# A nanobody against an AsnC family protein

The target was an AsnC family protein from Paracoccaceae, possibly a single domain of it.

Target sequence: MTTCVFVQIRCKPGTTYKVAEEIALREIHSELYSTSGEYDLLMKLYIPEGEDIGKFINEHLLDIDGIERSLTTLTFKAF

Starting nanobody: QVQLQESGGGLVQAGGSLRLSCAASGTDFIILPMGWYRQAPGKEREFVATIYRGGLTYYADSVKGRFTISRDNAKNTVYLQMNSLKPEDTAVYYCAVVVYDLSGDGRDYEYWGQGTQVTVSS

Here is the predicted structure of the unmutated complex.
């Protein structure tokens, strides 16, 4: 059915709230949190089974102004 | 807890059109992505189209330009408009959704419909 992935997002200084608002408006995520550490946001989302995850992220997330870098973590099994 | 009701399948000539519907019902849930998959005899199930709550759509390459997915969030219903149908579109079409359960443990759950047959004759 779908692949669950987590995306950590590093935002340019002062843009985290704006980036979070844009993601919230798109409603592609199931969860979105601000985080401490190297990254500013943690996003959970579902991508169609068998589809190119990198392409999906590039086309539908990384076009948001304010994103400096991201790290996508694939999941294999929920316990 | 969530029930999916698919409709709109049938027999159609090549080049024709069909519109599939899938209504989700139940209590205390939020539907995240809604989508369509299909399975032809002897083949693995394949992705067709997905639509997110905010309206973002994503299509398999094989159906781009011919199929259009839409949703009505107030009715928890997803639609698939299938135009320019080809014999290779013949399959059982399944509605699938990911649901956040507001009353339970806060986990996301995947539900599937029972499928609706689409047959495209040449």
């Amino acid at each position: 059915m779908t692949t669950c992935v987590f995306v950590q997002i590093r935002c340019k200084p002062g843009t985290t709230y704006k980036v979070a608002e844009e993601i919230a408006l798109r409603e592609i995520h199931s969860e979105l949190y601000s985080t401490s550490g190297e990254y500013d946001l943690l996003m959970k989302l579902y991508i169609p089974e068998g589809e190119d995850i990198g392409k999906f992220i590039n086309e539908h997330l990384l076009d948001i102004d304010g994103i400096e870098r991201s790290l996508t973590t694939l999941t294999f099994k929920a316990f | 807890q969530v029930q999916l009701q698919e409709s709109g399948g049938g027999l159609v000539q090549a080049g024709g059109s069909l519109r599939l519907s899938c209504a989700a019902s139940g209590t205390d849930f939020i539907i995240l992505p809604m989508g369509w998959y299909r399975q032809a005899p002897g083949k693995e199930r394949e992705f067709v189209a997905t639509i997110y709550r905010g309206g973002l759509t994503y299509y398999a390459d094989s159906v781009k330009g011919r199929f259009t997915i839409s949703r009505d969030n107030a009715k928890n219903t997803v639609y698939l408009q299938m135009n320019s149908l080809k014999p290779e579109d013949t399959a059982v079409y399944y509605c699938a959704v990911v649901v956040y359960d507001l009353s339970g443990d806060g986990r996301d759950y995947e539900y599937w419909g029972q499928g609706t047959q689409v047959t495209v004759s040449s």

Residues are numbered sequentially along each chain, without an antibody numbering scheme. All structures and effects on binding are a prediction model's estimates, and none was measured.

In the starting design, the binder's CDR2 lay across the target's Ile28, Pro48, Phe56 and His60, with a salt bridge to Glu27 alongside. CDR3 met the target's strands at Lys44 and Tyr46, CDR1 touched its Ser30, and framework residues Tyr37 and Trp112 rested on its Met1. Each design was built from and compared with the reference, the best design up to that point.

## CDR2 and its neighbours

The first mutation was Y58L. The binder's Tyr58 had rested on the target's Pro48, Glu51 and Phe56 and hydrogen-bonded to Glu51. Predicted binding improved greatly, and this design became the reference. Leu58 kept only Pro48 and Phe56, while the binder's Gly54 gained a backbone hydrogen bond with the target's Glu27. A compact hydrophobic side chain probably suited this nonpolar pair and let the loop settle.

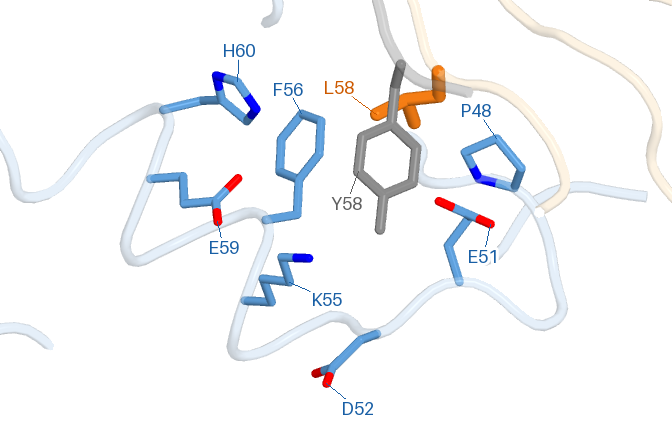
Y58L near the target's Pro48, Glu51 and Phe56, with the old side chain gray, the new one orange and target residues blue. In every panel, a dashed line is a polar contact in that particular model; a bond that most other predictions lack is treated as absent in the text.

R53F and G54S came together, replacing the two binder residues that held the target's Glu27 by a salt bridge and a backbone hydrogen bond. Predicted affinity fell sharply. The model could not place this design confidently. Phenylalanine cannot pair with a carboxylate, and serine may have strained the turn, so either could have been responsible.

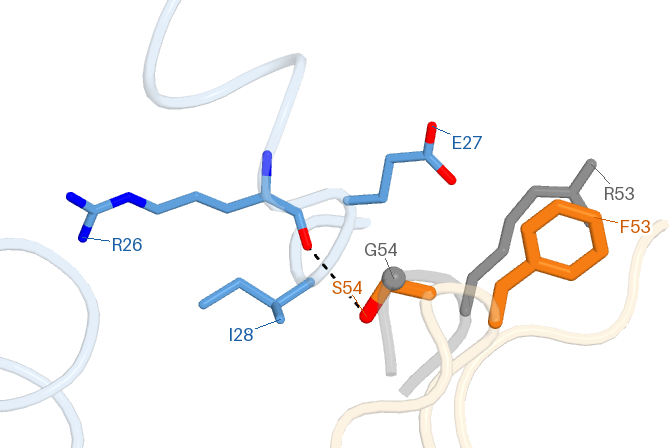
R53F and G54S beside the target's Arg26, Glu27 and Ile28.

The next design paired Y52L with E110Y. The binder's Tyr52 had lain against the target's Ile28 and Phe56 and hydrogen-bonded to the backbone of Tyr46, while Glu110 touched the target's Met1. The predicted effect was strongly negative, and no reliable pose emerged. Leucine lacks tyrosine's reach and hydroxyl, a plausible cause, although E110Y may have contributed.

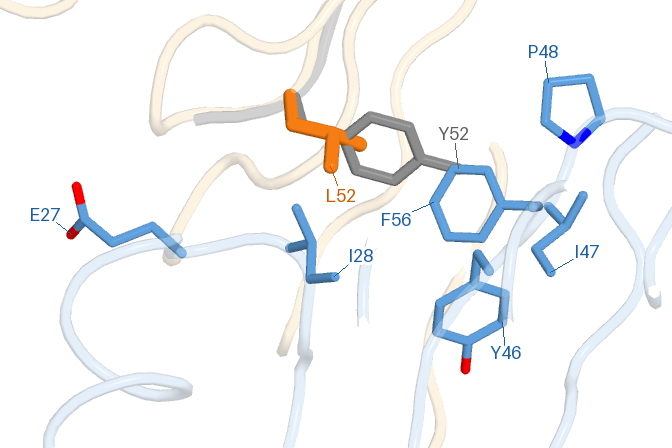
Y52L, laid onto the earlier design's pose, near the target's Ile28, Tyr46 and Phe56.

L58K and V98I changed the binder's contacts with the target's Pro48 and Phe56 (Leu58) and Tyr46 (Val98). The modelled interaction got much weaker. Yet Lys58 formed salt bridges with the target's Glu51 and Glu59 and a hydrogen bond to His60, and Ile98 additionally reached Met1. The binder's Phe47 lost the target's Glu51. Perhaps the new pairings did not repay placing a charge against nonpolar residues, or Ile98 was too bulky.

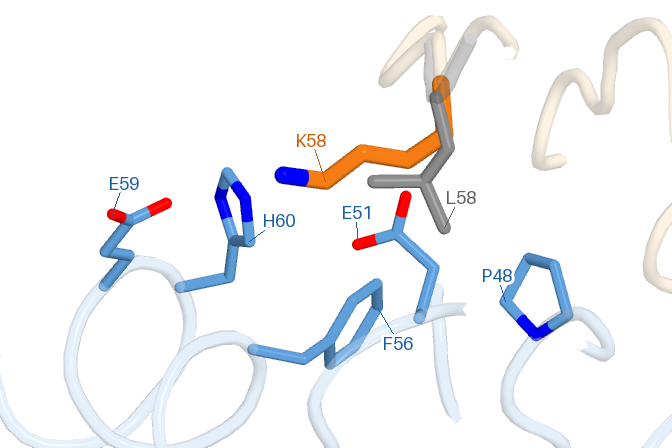
L58K among the target's Pro48, Glu51, Phe56, Glu59 and His60.

R53K and L56I were conservative mutations. The binder's Arg53 had paired with the target's Glu27, and Leu56 now touched the target's Ile28, Phe56 and His60. Predicted binding was essentially unchanged, so the reference stayed. Lys53 preserved the salt bridge and Ile56 kept Ile28 and His60, which apparently sufficed despite the loss of the Phe56 contact and Gly54's backbone bond.

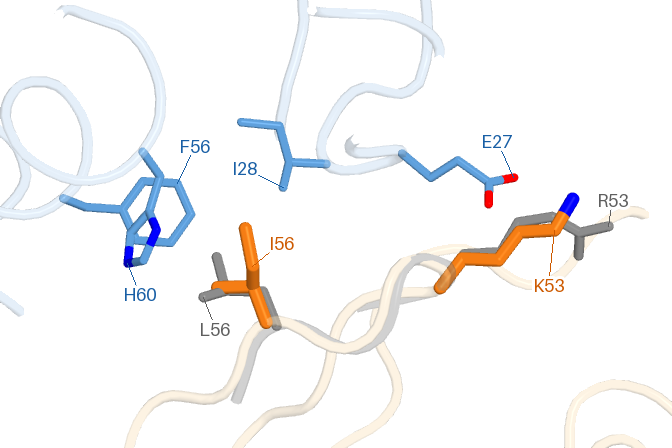
R53K and L56I with the target's Glu27, Ile28, Phe56 and His60.

L56N alone put an amide where the binder's leucine met the target's Ile28, Phe56 and His60. It was predicted to be highly deleterious. Asn56 touched the same two residues as isoleucine had, so contacts alone did not explain the drop. An amide with no hydrogen-bond partner may have been costly to shield from water.

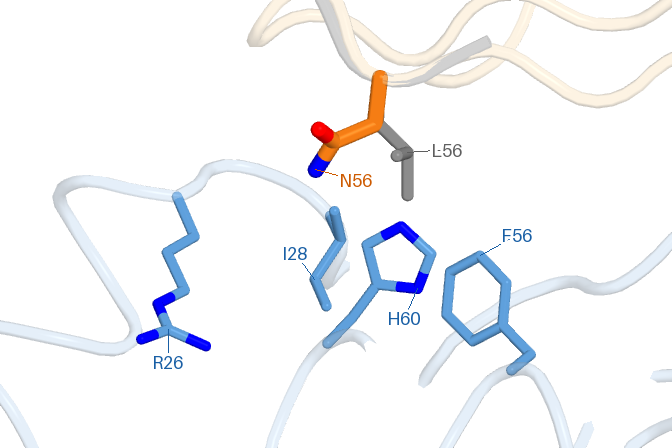
L56N near the target's Ile28, Phe56 and His60.

## CDR3 and the CDR2 hydrophobic patch

L56I returned, this time with Y100R. The binder's Leu56 had touched the target's Ile28, Phe56 and His60, whereas Tyr100 had no steady contact. Predicted affinity increased, and both mutations were carried forward. Arg100 formed a salt bridge with the target's Glu31, despite lying near its Lys44. Ile56 again lost Phe56, and Gly54's backbone bond disappeared. The new charge pair was a plausible source of the gain, but neither mutation was tested alone.

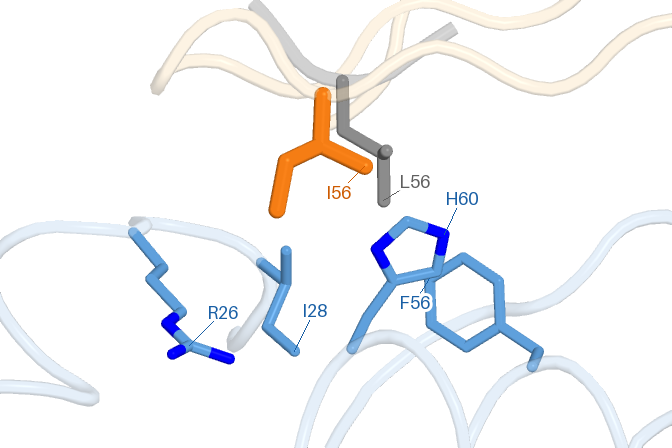
L56I beside the target's Arg26, Ile28, Phe56 and His60.

Y52I was combined with D108M. The binder's Tyr52 had contacted the target's Ile28, Phe56 and Tyr46 backbone. Asp108, though close to the target's like-charged Glu31, had hydrogen-bonded to Ser30 and Tyr46 and paired with Lys44. Predicted binding was severely reduced, and the model found no convincing arrangement. Neither new side chain could reproduce those polar bonds, so two anchors were probably lost at once.

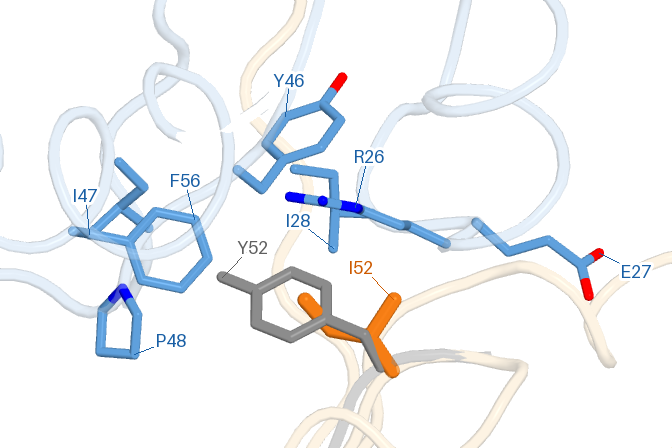
Y52I, laid onto the earlier design's pose, with the target's Ile28, Tyr46, Pro48 and Phe56.

I56T shortened the binder side chain resting on the target's Ile28 and His60. The mutation was predicted to be neutral and was not kept. Thr56 retained both contacts. Unlike asparagine, threonine has a methyl group and isoleucine's branching, which may have preserved enough nonpolar surface.

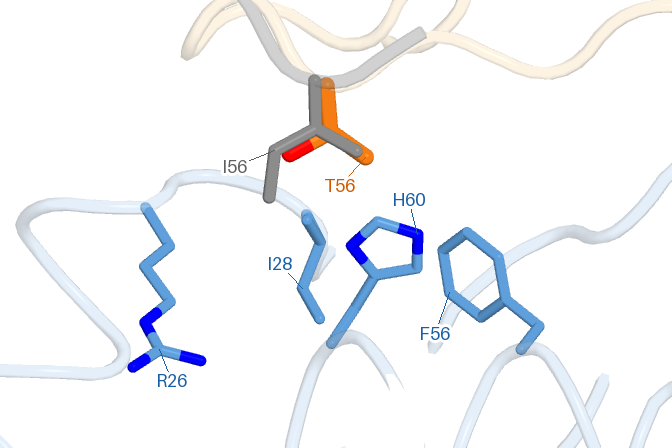
I56T next to the target's Ile28, Phe56 and His60.

## CDR1 and the contacts around Tyr46

I30R and P33L altered CDR1, where the binder's Ile30 had no lasting contact and Pro33 only grazed the target's Tyr46. The modelled interaction got stronger, making this the new reference. Arg30 brushed the target's Ser30, Leu33 still just reached Tyr46, and Gly54 regained its backbone bond to the target's Glu27. Such light contacts explained little, and a subtle shift of the loops may have been involved.

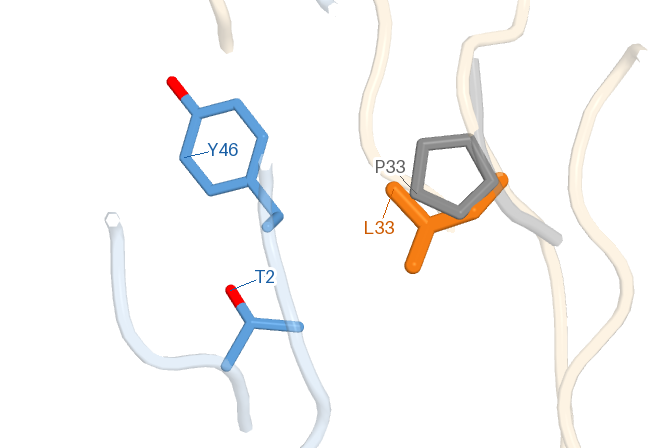
P33L near the target's Thr2 and Tyr46.

Next came G54L with V98I. The binder's Gly54 had bonded to the backbone of the target's Glu27, and Val98 sat against its Tyr46. Predicted affinity decreased steeply. Leu54 leaned on Glu27 without the hydrogen bond, while Ile98 stayed on Tyr46. Earlier designs had tolerated losing that bond, so a strained turn or crowding at position 98 seemed likelier.

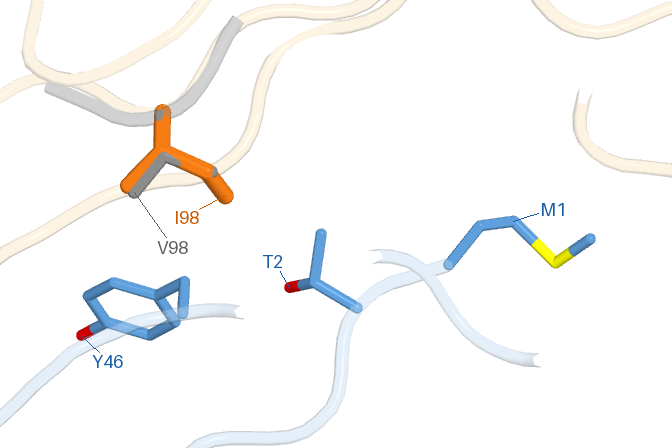
V98I with the target's Met1, Thr2 and Tyr46.

L33W and R53N replaced the binder's light contact with the target's Tyr46 and its salt bridge to Glu27. Together they were predicted to be very deleterious. Trp33 reached the target's Thr2, Pro48 and Tyr46 backbone, and Asn53 hydrogen-bonded to Glu27. The binder's Tyr37 left the target's Met1 for the Glu49 backbone, and Gly54 lost its bond. The large ring may have displaced the binder, while the missing charge pair could also have mattered.

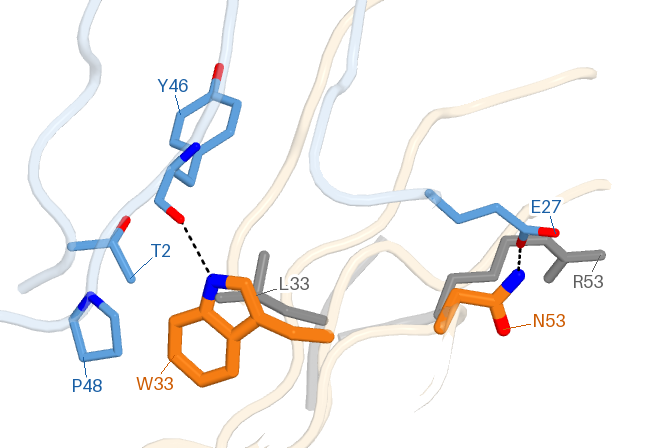
L33W and R53N with the target's Thr2, Glu27, Tyr46 and Pro48.

## Positions 52, 54 and 58 of CDR2

Y52D and G54T replaced the binder's ring on the target's Ile28 and Phe56 and the glycine bonded to its Glu27. Predicted binding dropped heavily, with no trustworthy pose. Aspartate would bring a short, charged group to a nonpolar site, and threonine may have fitted the turn poorly.

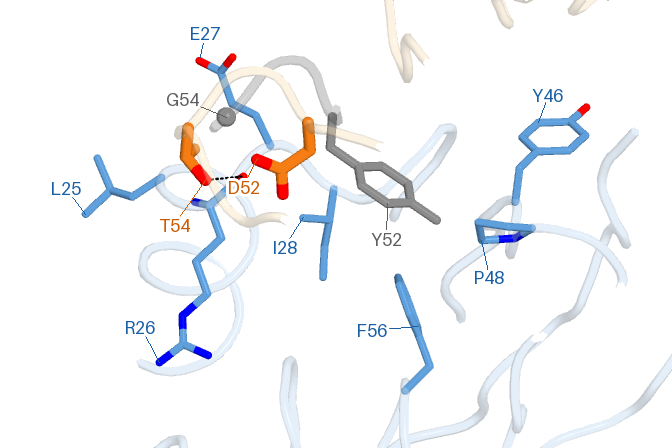
Y52D and G54T near the target's Glu27, Ile28, Tyr46 and Phe56.

Y52R changed only the binder's tyrosine, which had contacted the target's Ile28, Phe56 and Tyr46 backbone. The modelled interaction became far weaker. Arg52 kept all three partners and added a hydrogen bond to the target's Ile28 backbone, though Gly54's bond was lost. The site therefore seemed to favor a rigid, neutral ring over a flexible, charged chain.

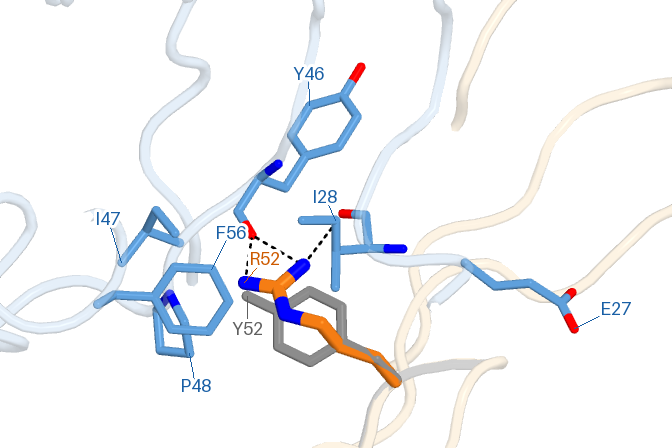
Y52R among the target's Ile28, Tyr46, Pro48 and Phe56.

M34A accompanied L58N. The binder's Met34 had no steady target contact, while Leu58 covered the target's Pro48 and Phe56. The predicted effect was negative. Ala34 made no steady contact either, Asn58 only skimmed the target's Pro48, Glu51, Phe56 and His60, and the binder's Phe47 lost Glu51. Looser packing was a likely cause, although shrinking Met34 could have unsettled the nanobody's core.

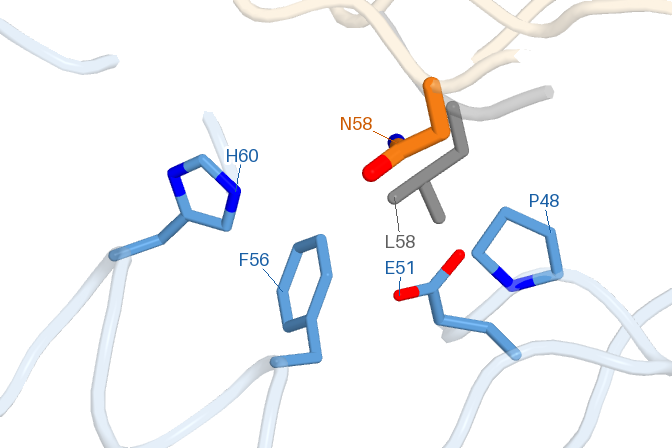
L58N near the target's Pro48, Glu51, Phe56 and His60.

L32N was paired with L58K, replacing binder leucines that touched the target's Ser30 and its Pro48 and Phe56, respectively. Predicted binding was greatly reduced. Asn32 added a hydrogen bond to the target's His29 backbone, and Lys58 bonded to its Glu59 and His60 but left Pro48. The binder's Phe47 lost the target's Glu51, and Arg100 lost a hydrogen bond to the Ser30 backbone. New polar bonds apparently did not make up for these losses.

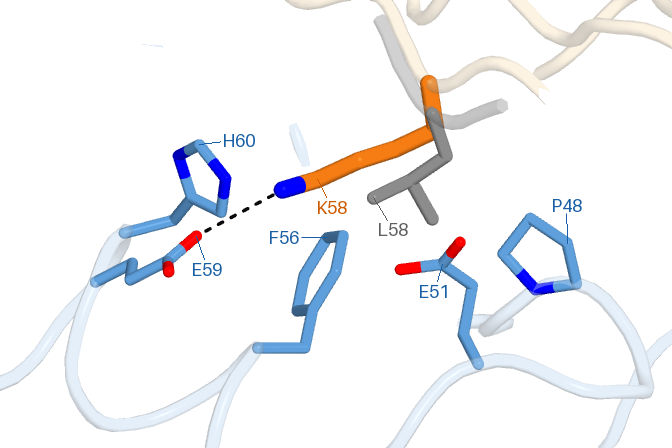
L58K with the target's Pro48, Glu51, Phe56, Glu59 and His60.

## The resulting interface

The best design carried I30R, P33L, L56I, Y58L and Y100R. Its predicted binding was far better than the starting design's, and its interface was modelled with confidence.

Final sequence: QVQLQESGGGLVQAGGSLRLSCAASGTDFRILLMGWYRQAPGKEREFVATIYRGGITLYADSVKGRFTISRDNAKNTVYLQMNSLKPEDTAVYYCAVVVRDLSGDGRDYEYWGQGTQVTVSS

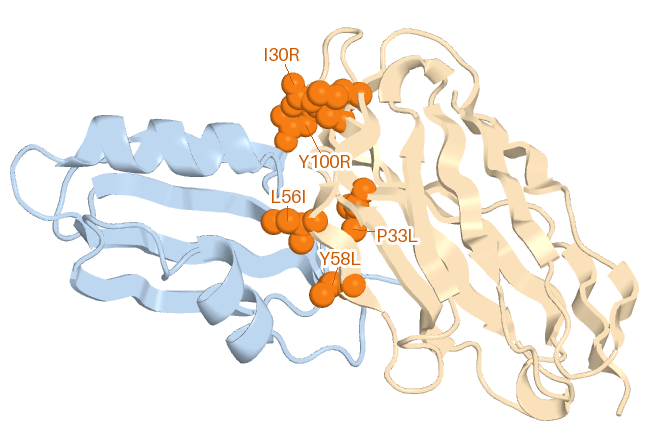
The whole final complex, with the target pale blue, the binder pale orange and side chains that differ from the start as orange spheres.

The predictions favored nonpolar cover for the target's Ile28, Pro48 and Phe56. On the binder, that meant tyrosine at 52, which also bonded to the target's Tyr46 backbone, leucine at 58, and leucine, isoleucine or threonine at 56. Around that patch they favored a positive residue at binder position 53 facing the target's Glu27, glycine at 54, Arg100 facing the target's Glu31 and Asp108 facing its Lys44, though these preferences came from combined mutations. Arg30 and Leu33 were favored as a pair, and the binder's Tyr37 and Trp112 remained on the target's Met1.

The clearest things to avoid in the predictions were arginine at binder position 52 and asparagine at 56. Other replacements of Tyr52, lysine or asparagine at 58, any side chain at 54, and extra bulk from Trp33 or Ile98 appeared only in designs with weaker predicted binding, always alongside another mutation. Added hydrogen bonds and salt bridges did not rescue designs that put charge on the nonpolar patch.